The target was a Tox-REase-5 domain-containing protein from Bacteroidota.

Target sequence: MDVFGLNVFWSGGSNAKIAAEQFAKNNHGRTTLEMTPRGYLLEDLTNEKFSSGEWTNANWETKGKPVWKQASSDFAYNAVKDYKLGKITHVDVFIDSSKYQKKKSIWNSLEMKILKENGVPIKYHRVKCKS

Starting minibinder sequence: MKLTEKEAKKIAKEFFNDESIQALLKKAEKLAKNGGSSSSGSSLSSAIRLIFRIFKLFRRWVKRRFGEEILKQVMKILNS

A model of the two together, with the target as the first chain:
Amino acid sequence: MDVFGLNVFWSGGSNAKIAAEQFAKNNHGRTTLEMTPRGYLLEDLTNEKFSSGEWTNANWETKGKPVWKQASSDFAYNAVKDYKLGKITHVDVFIDSSKYQKKKSIWNSLEMKILKENGVPIKYHRVKCKS
Amino acid sequence: MKLTEKEAKKIAKEFFNDESIQALLKKAEKLAKNGGSSSSGSSLSSAIRLIFRIFKLFRRWVKRRFGEEILKQVMKILNS
């Protein structure tokens, strides 16, 4: 049982990621996938695979993305579990609409579907550049 | 904000109880045990390097998750 496992989602690039991380830091017990030990290890693995040339931009969709999809699926199902246990009333997602790619995002194609199919309410936060 | 010893230990437990981190710890244990299977200590050296890497990852994760101030306090408490 982990009271600190209140999951926060994001999509649309670094501004949304930073905003989600800041939200998680300012609100007791919240985390993004990348702020979990698993997500941090995956970032480290990803850096190693690109440095060695095993992963490239050309093979990302077949080599790297599936690994991240599995972690994202588990992250979404953990939020479903928290909702069913009454630990949360909704999930928060941070979207940068200027860089959001609906059909290609793991949020839209996987995480959101898991949450909606399990009746978890979603609160959207739109993130914009200040320029 | 001041952390208690209990809070610092809870932060450490969150990291070290993670299944992915546990898998790395088991790999390090296996490398340390295999140190006698070759005529060199290269397996033990690899185990030591992996342990230091896990500890480095812990510090970086705490900083990422909770910030620099909390990291400083966690390290002060856990090293005391």
């Amino acid at each position: 049982m982990d009271v600190f496992g209140l999951n926060v989602f994001w999509s649309g690039g670094s501004n949304a990621k930073i905003a989600a991380e800041q939200f998680a830091k300012n609100n007791h017990g919240r985390t993004t996938l990348e702020m979990t030990p698993r997500g941090y290890l995956l970032e480290d693995l990803t850096n190693e695979k690109f440095s060695s040339g095993e992963w490239t931009n050309a093979n990302w969709e077949t080599k790297g993305k599936p690994v991240w999809k599995q972690a994202s699926s588990d992250f979404a199902y953990n939020a479903v579990k928290d909702y069913k246990l009454g630990k949360i009333t909704h999930v928060d997602v941070f979207i940068d609409s200027s860089k959001y790619q609906k059909k290609k995002s793991i949020w839209n194609s996987l995480e959101m579907k898991i949450l909606k199919e399990n009746g978890v309410p979603i609160k959207y936060h739109r993130v914009k550049c200040k320029s | 904000m001041k952390l208690t010893e209990k809070e610092a230990k809870k932060i450490a437990k969150e990291f070290f109880n993670d299944e992915s981190i546990q898998a790395l710890l088991k790999k390090a244990e296996k490398l340390a045990k295999n140190g006698g299977s070759s005529s060199s200590g290269s397996s033990l050296s690899s185990a030591i390097r992996l342990i230091f890497r896990i500890f480095k990852l812990f510090r970086r994760w705490v900083k990422r998750r909770f910030g620099e101030e909390i990291l400083k306090q966690v390290m002060k408490i856990l090293n005391s």

Every structure and binding outcome here comes from computation, not experiment.

## L24V and W61Y

The L24V/W61Y variant gave a predicted loss of affinity. In the starting binder, Leu24 on helix 2 rested against target Leu41, while Trp61 on helix 3 covered target Pro37 and Tyr40 and hydrogen-bonded to the Met35 backbone. The variant could not be placed reliably. Tyrosine may not reproduce the indole's bonding geometry, though either replacement could have been responsible.

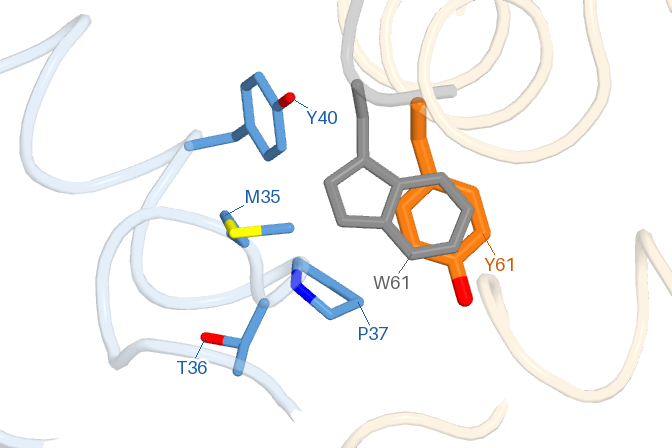
W61Y beside target Met35, Thr36, Pro37 and Tyr40, with the old side chain gray, the new one orange and target residues blue. Only one of the repeated predictions is pictured each time, with dashes for its possible hydrogen bonds; the text goes by what most predictions agree on, which may be fewer bonds.

## K27L

The K27L variant was expected to bind about as well as the current lead, still the starting design. Neither lysine nor leucine at this helix 2 position made lasting contact with the target, and the replacement was not kept.

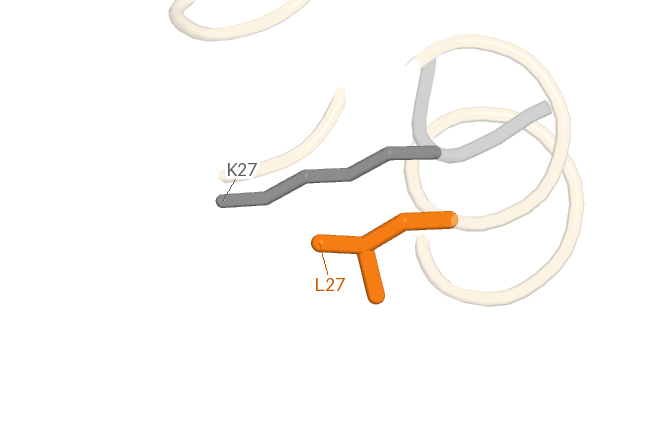
K27L, with no target residue near enough to draw.

## L24V and F52K

The target's interaction with the L24V/F52K variant was predicted to benefit greatly, and it became the current lead. Val24 still met target Leu41, and position 52 on helix 3 stayed off the interface. Binder Arg60 lost its hydrogen bond to target Tyr40, Arg64 its salt bridge to Glu43, and Arg65 its contact with Met35, so the contacts did not explain the gain. Valine's presence here suggested that W61Y had caused the earlier loss.

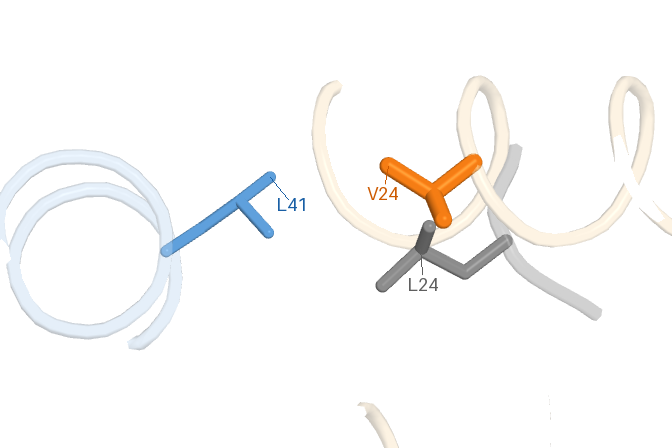
L24V beside target Leu41.

## I21L

I21L brought a large drop in predicted affinity. Binder Ile21, on helix 2, had lain against target Pro37 and Leu41, whereas leucine held no stable contact. Binder Ser20 also left target Arg38, and Val24 left Leu41. The isomers are similarly hydrophobic, so isoleucine's branching probably helped seat this helix.

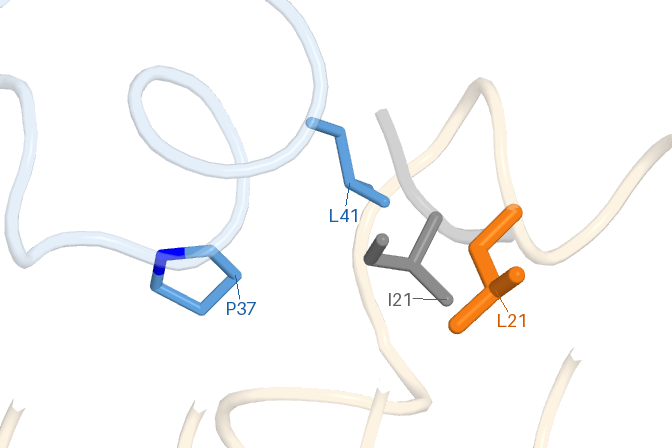
I21L beside target Pro37 and Leu41.

## F15T

The F15T variant was expected to bind far more weakly than the current lead. Binder Phe15, on helix 1, had covered target Pro37, and with threonine no dependable binding mode emerged. Proline rings pair well with aromatic faces, which a short polar side chain presumably could not replace.

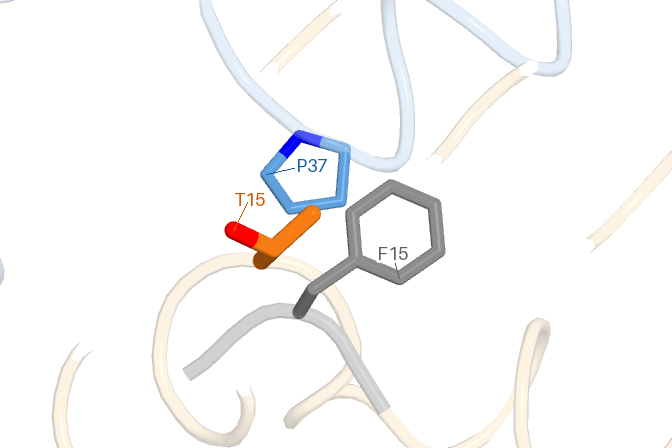
F15T overlaid on the current lead's pose, beside target Pro37.

## E14D, F15M and R65L

The interaction with the E14D/F15M/R65L variant was predicted to suffer. Binder Glu14 had touched target Val3; aspartate kept that contact, hydrogen-bonded to the Val3 backbone and reached Phe4. Met15 stayed on target Pro37, and Leu65 met Met35 where arginine had only grazed Val3. Losing the ring at position 15 may have outweighed these additions, but that replacement was not tested alone.

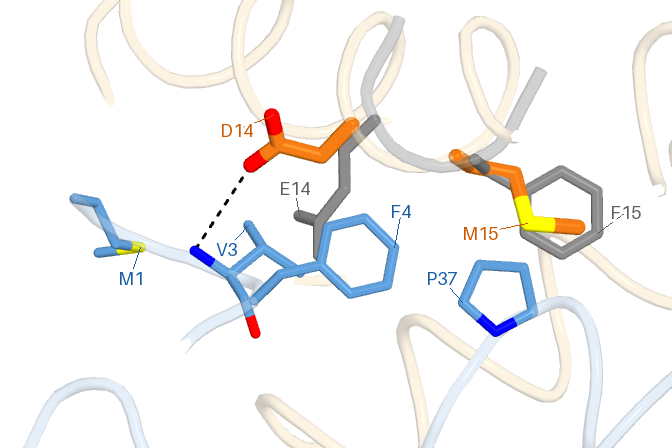
E14D and F15M near target Met1, Val3, Phe4 and Pro37.

## F15E, D18N and R65E

F15E, D18N and R65E together caused a steep predicted loss of affinity. Binder Phe15 and the loop residue Asp18 had both lain against target Pro37, while Arg65 contributed little contact. The variant's placement was uncertain. A carboxylate facing nonpolar proline seemed the likeliest problem, consistent with F15T, although the other replacements could have contributed.

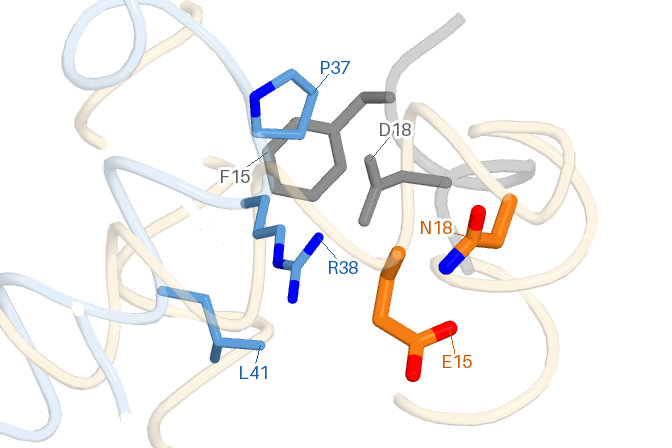
F15E and D18N overlaid on the current lead's pose, near target Pro37, Arg38 and Leu41.

## R53I, L57E and R65I

The R53I/L57E/R65I variant was expected to bind much more weakly than the current lead, and no trustworthy pose was found. On helix 3, binder Arg53 had formed salt bridges with target Asp44 and Glu48, and Leu57 had nestled against Tyr40, Leu41 and Asp44. Removing a positive charge and adding a negative one beside this acidic patch plausibly mattered more than replacing the peripheral Arg65.

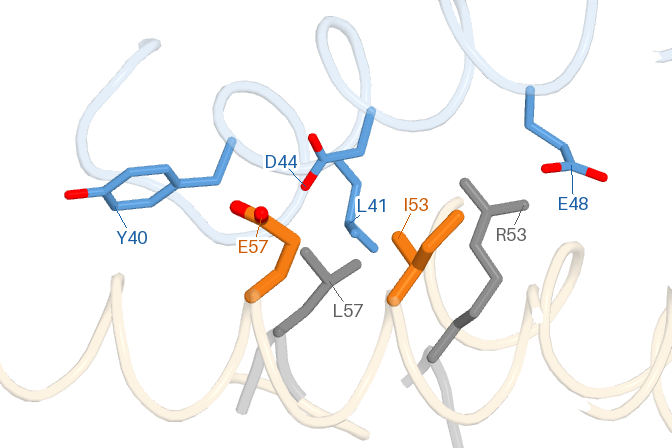
L57E and R53I near target Tyr40, Leu41, Asp44 and Glu48.

## E14L

The modelled interaction with the E14L variant suffered badly. Binder Glu14, on helix 1, had touched only target Val3, yet leucine left the complex without a well-defined arrangement. That contact did not account for so large an effect.

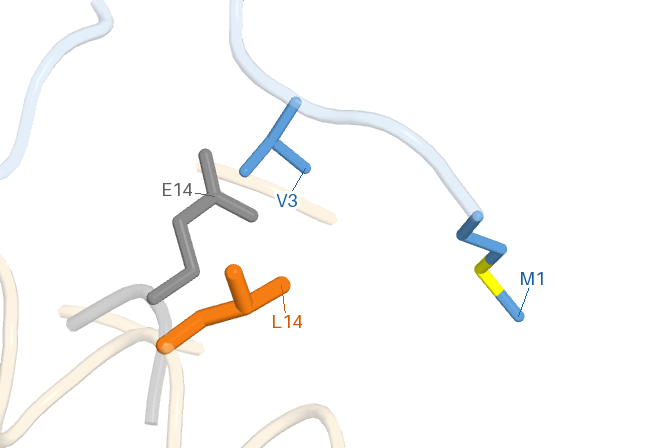
E14L overlaid on the current lead's pose, near target Met1 and Val3.

## F15W, S46A and R60K

The F15W/S46A/R60K variant gave a predicted gain in affinity and became the current lead. Binder Trp15 retained target Pro37 and extended to Tyr40. On helix 3, position 46 remained off the interface, and Lys60 leaned on Tyr40 as arginine had. The broader indole was a plausible source of the gain, though it was not isolated.

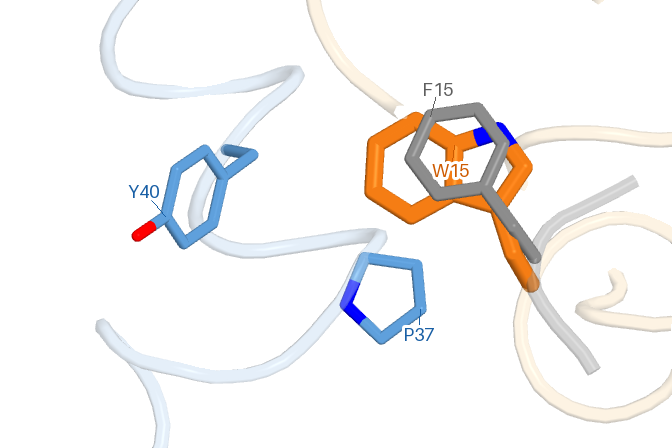
F15W beside target Pro37 and Tyr40.

## W15F and W61F

The W15F/W61F variant was expected to bind more weakly than the current lead. Binder Phe15 kept target Pro37 but lost Tyr40. Phe61 touched target Thr36, Pro37 and Tyr40 but, lacking the indole NH, gave up the hydrogen bond to the Met35 backbone. Binder Arg65 bonded to that backbone instead and Leu57 gained Tyr40, apparently without making up for the tryptophans.

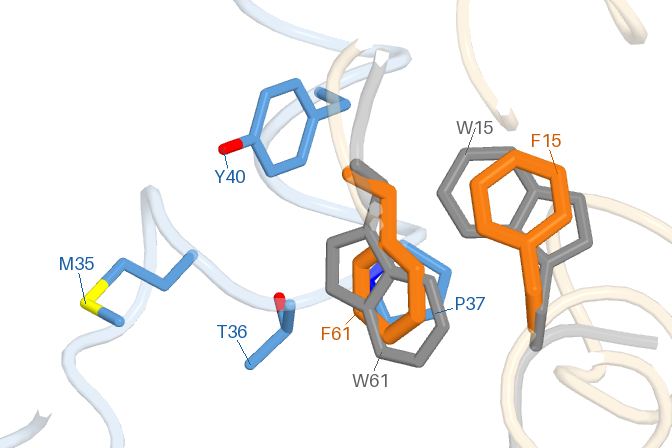
W61F and W15F near target Met35, Thr36, Pro37 and Tyr40.

## W15F and L57G

The interaction with the W15F/L57G variant was predicted to suffer severely. Binder Phe15 again lost target Tyr40. Leu57 had rested on target Leu41 and Asp44, whereas glycine merely brushed Tyr40, and binder Val24 also slipped off Leu41. This loss exceeded that of the previous W15F variant, suggesting that glycine left a gap or loosened helix 3.

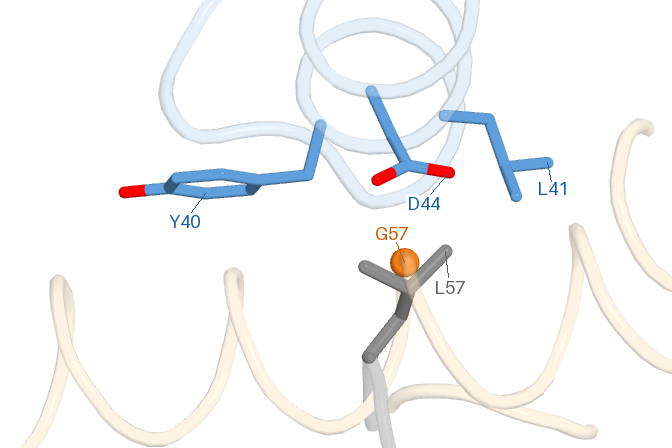
L57G near target Tyr40, Leu41 and Asp44.

## R64M

R64M raised predicted affinity and was carried forward into the current lead. Binder Arg64, on helix 3, had formed a salt bridge with target Glu21 but sat near the positive Lys25. Methionine lay against target Met35 and Tyr40, and its backbone hydrogen-bonded to Lys25. Binder Glu14 gained target Pro37 and Arg65 regained Met35, while Ile21 left Pro37, and Val24 and Leu57 left Leu41. Nonpolar packing and relief from repulsion probably outweighed the lost salt bridge.

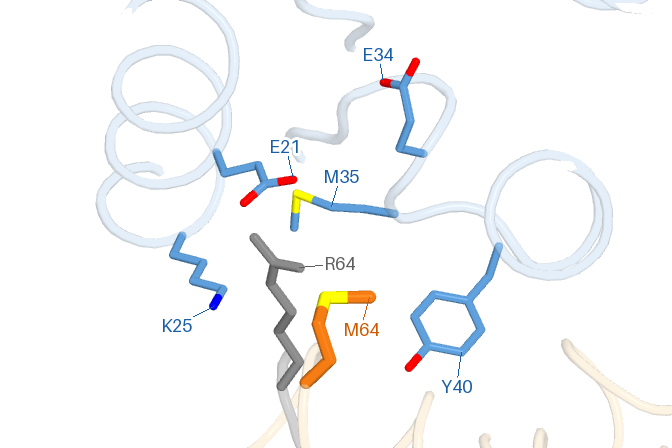
R64M among target Glu21, Lys25, Glu34, Met35 and Tyr40.

## E14K, L57F and R65M

The E14K/L57F/R65M variant was expected to bind far less tightly than the current lead. Binder position 14 moved from target Pro37 to Phe4. Phe57 added Tyr40 and Leu41 to leucine's Asp44 contact, Met65 added Phe4 to arginine's Met35 contact, and Trp15 reached Leu41. This wider packing did not explain the loss, though E14L had already shown position 14 to be sensitive.

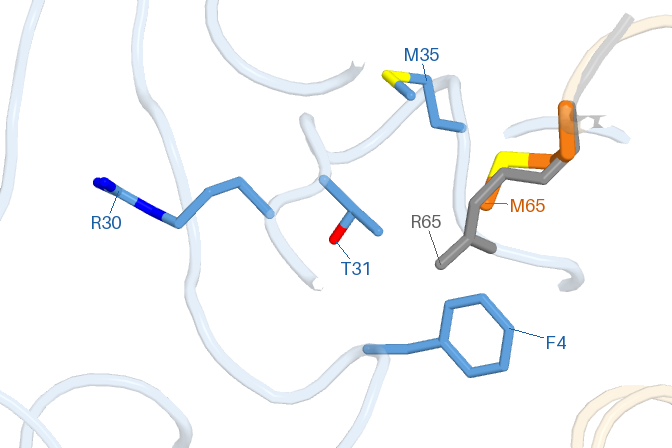
R65M near target Phe4, Arg30, Thr31 and Met35.

## L57Y and K60E

The modelled interaction with the L57Y/K60E variant deteriorated sharply. Where binder Leu57 had touched only target Asp44, tyrosine hydrogen-bonded to it and also covered Tyr40 and Leu41. Glu60 exchanged lysine's packing against Tyr40 for a hydrogen bond. An aromatic ring may have been too bulky at position 57, or the new negative charge may have suited this acidic surface poorly.

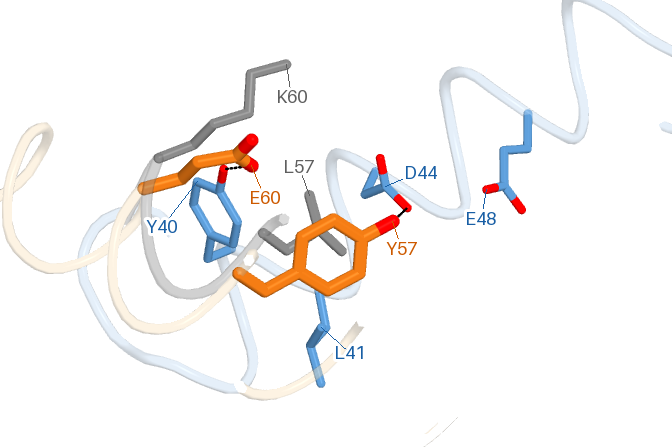
L57Y and K60E near target Tyr40, Leu41, Asp44 and Glu48.

## S20V, L57K and M64Y

S20V, L57K and M64Y together lowered predicted affinity. Binder position 20, on helix 2, shifted from target Arg38 to Leu41, which Trp15 also reached. Tyr64 kept methionine's contacts and added packing and a hydrogen bond with target Glu21, while binder Asp18 and Glu19 formed salt bridges with Arg38. Lys57 paired with target Asp44, but binder Arg53 lost that salt bridge and Lys60 left Tyr40. The new pairings may simply have displaced better ones.

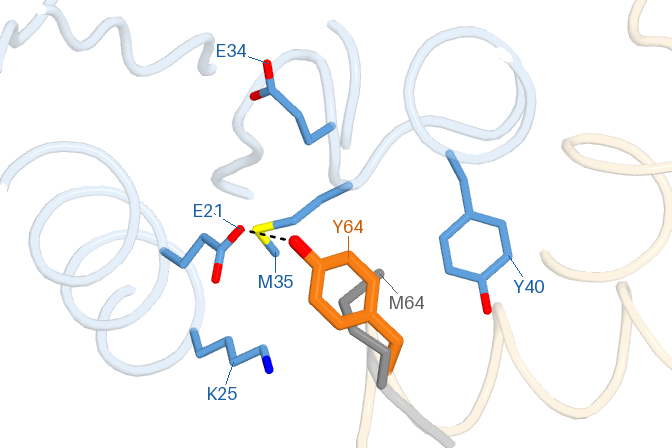
M64Y among target Glu21, Lys25, Glu34, Met35 and Tyr40.

## What the predictions favor

The best design was the R64M variant, which carried F15W, L24V, S46A, F52K, R60K and R64M. Its interface was modelled with confidence, and it was predicted to bind far better than the starting design.

Final sequence: MKLTEKEAKKIAKEWFNDESIQAVLKKAEKLAKNGGSSSSGSSLSAAIRLIKRIFKLFRKWVKMRFGEEILKQVMKILNS

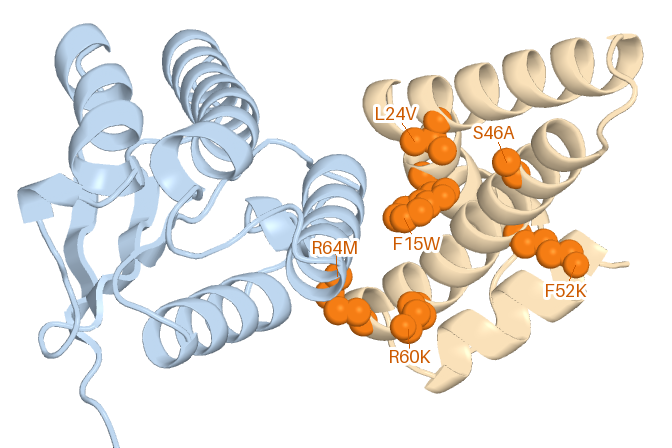
The final complex, with the target pale blue, the binder pale orange and side chains that differ from the start as orange spheres.

The predictions favored nonpolar cover for target Met35, Pro37, Tyr40 and Leu41. That meant a large aromatic at binder position 15, tryptophan at 61 with its hydrogen bond to the Met35 backbone, isoleucine at 21, and methionine rather than arginine at 64, near target Lys25. Around this core, binder Arg53 paired with target Asp44, Lys60 lay on Tyr40, Arg65 on Met35, and Asp18 and Ser20 on Arg38. The L24V/F52K pair was also favored, for reasons the contacts did not reveal.

The predictions argued against small or charged residues at binder position 15, and against new acidic side chains facing target Asp44 and Glu48. Every variant that replaced binder Glu14 or Leu57 fared worse, although Leu57 was never changed alone. Extra contacts were not in themselves a sign of stronger predicted binding.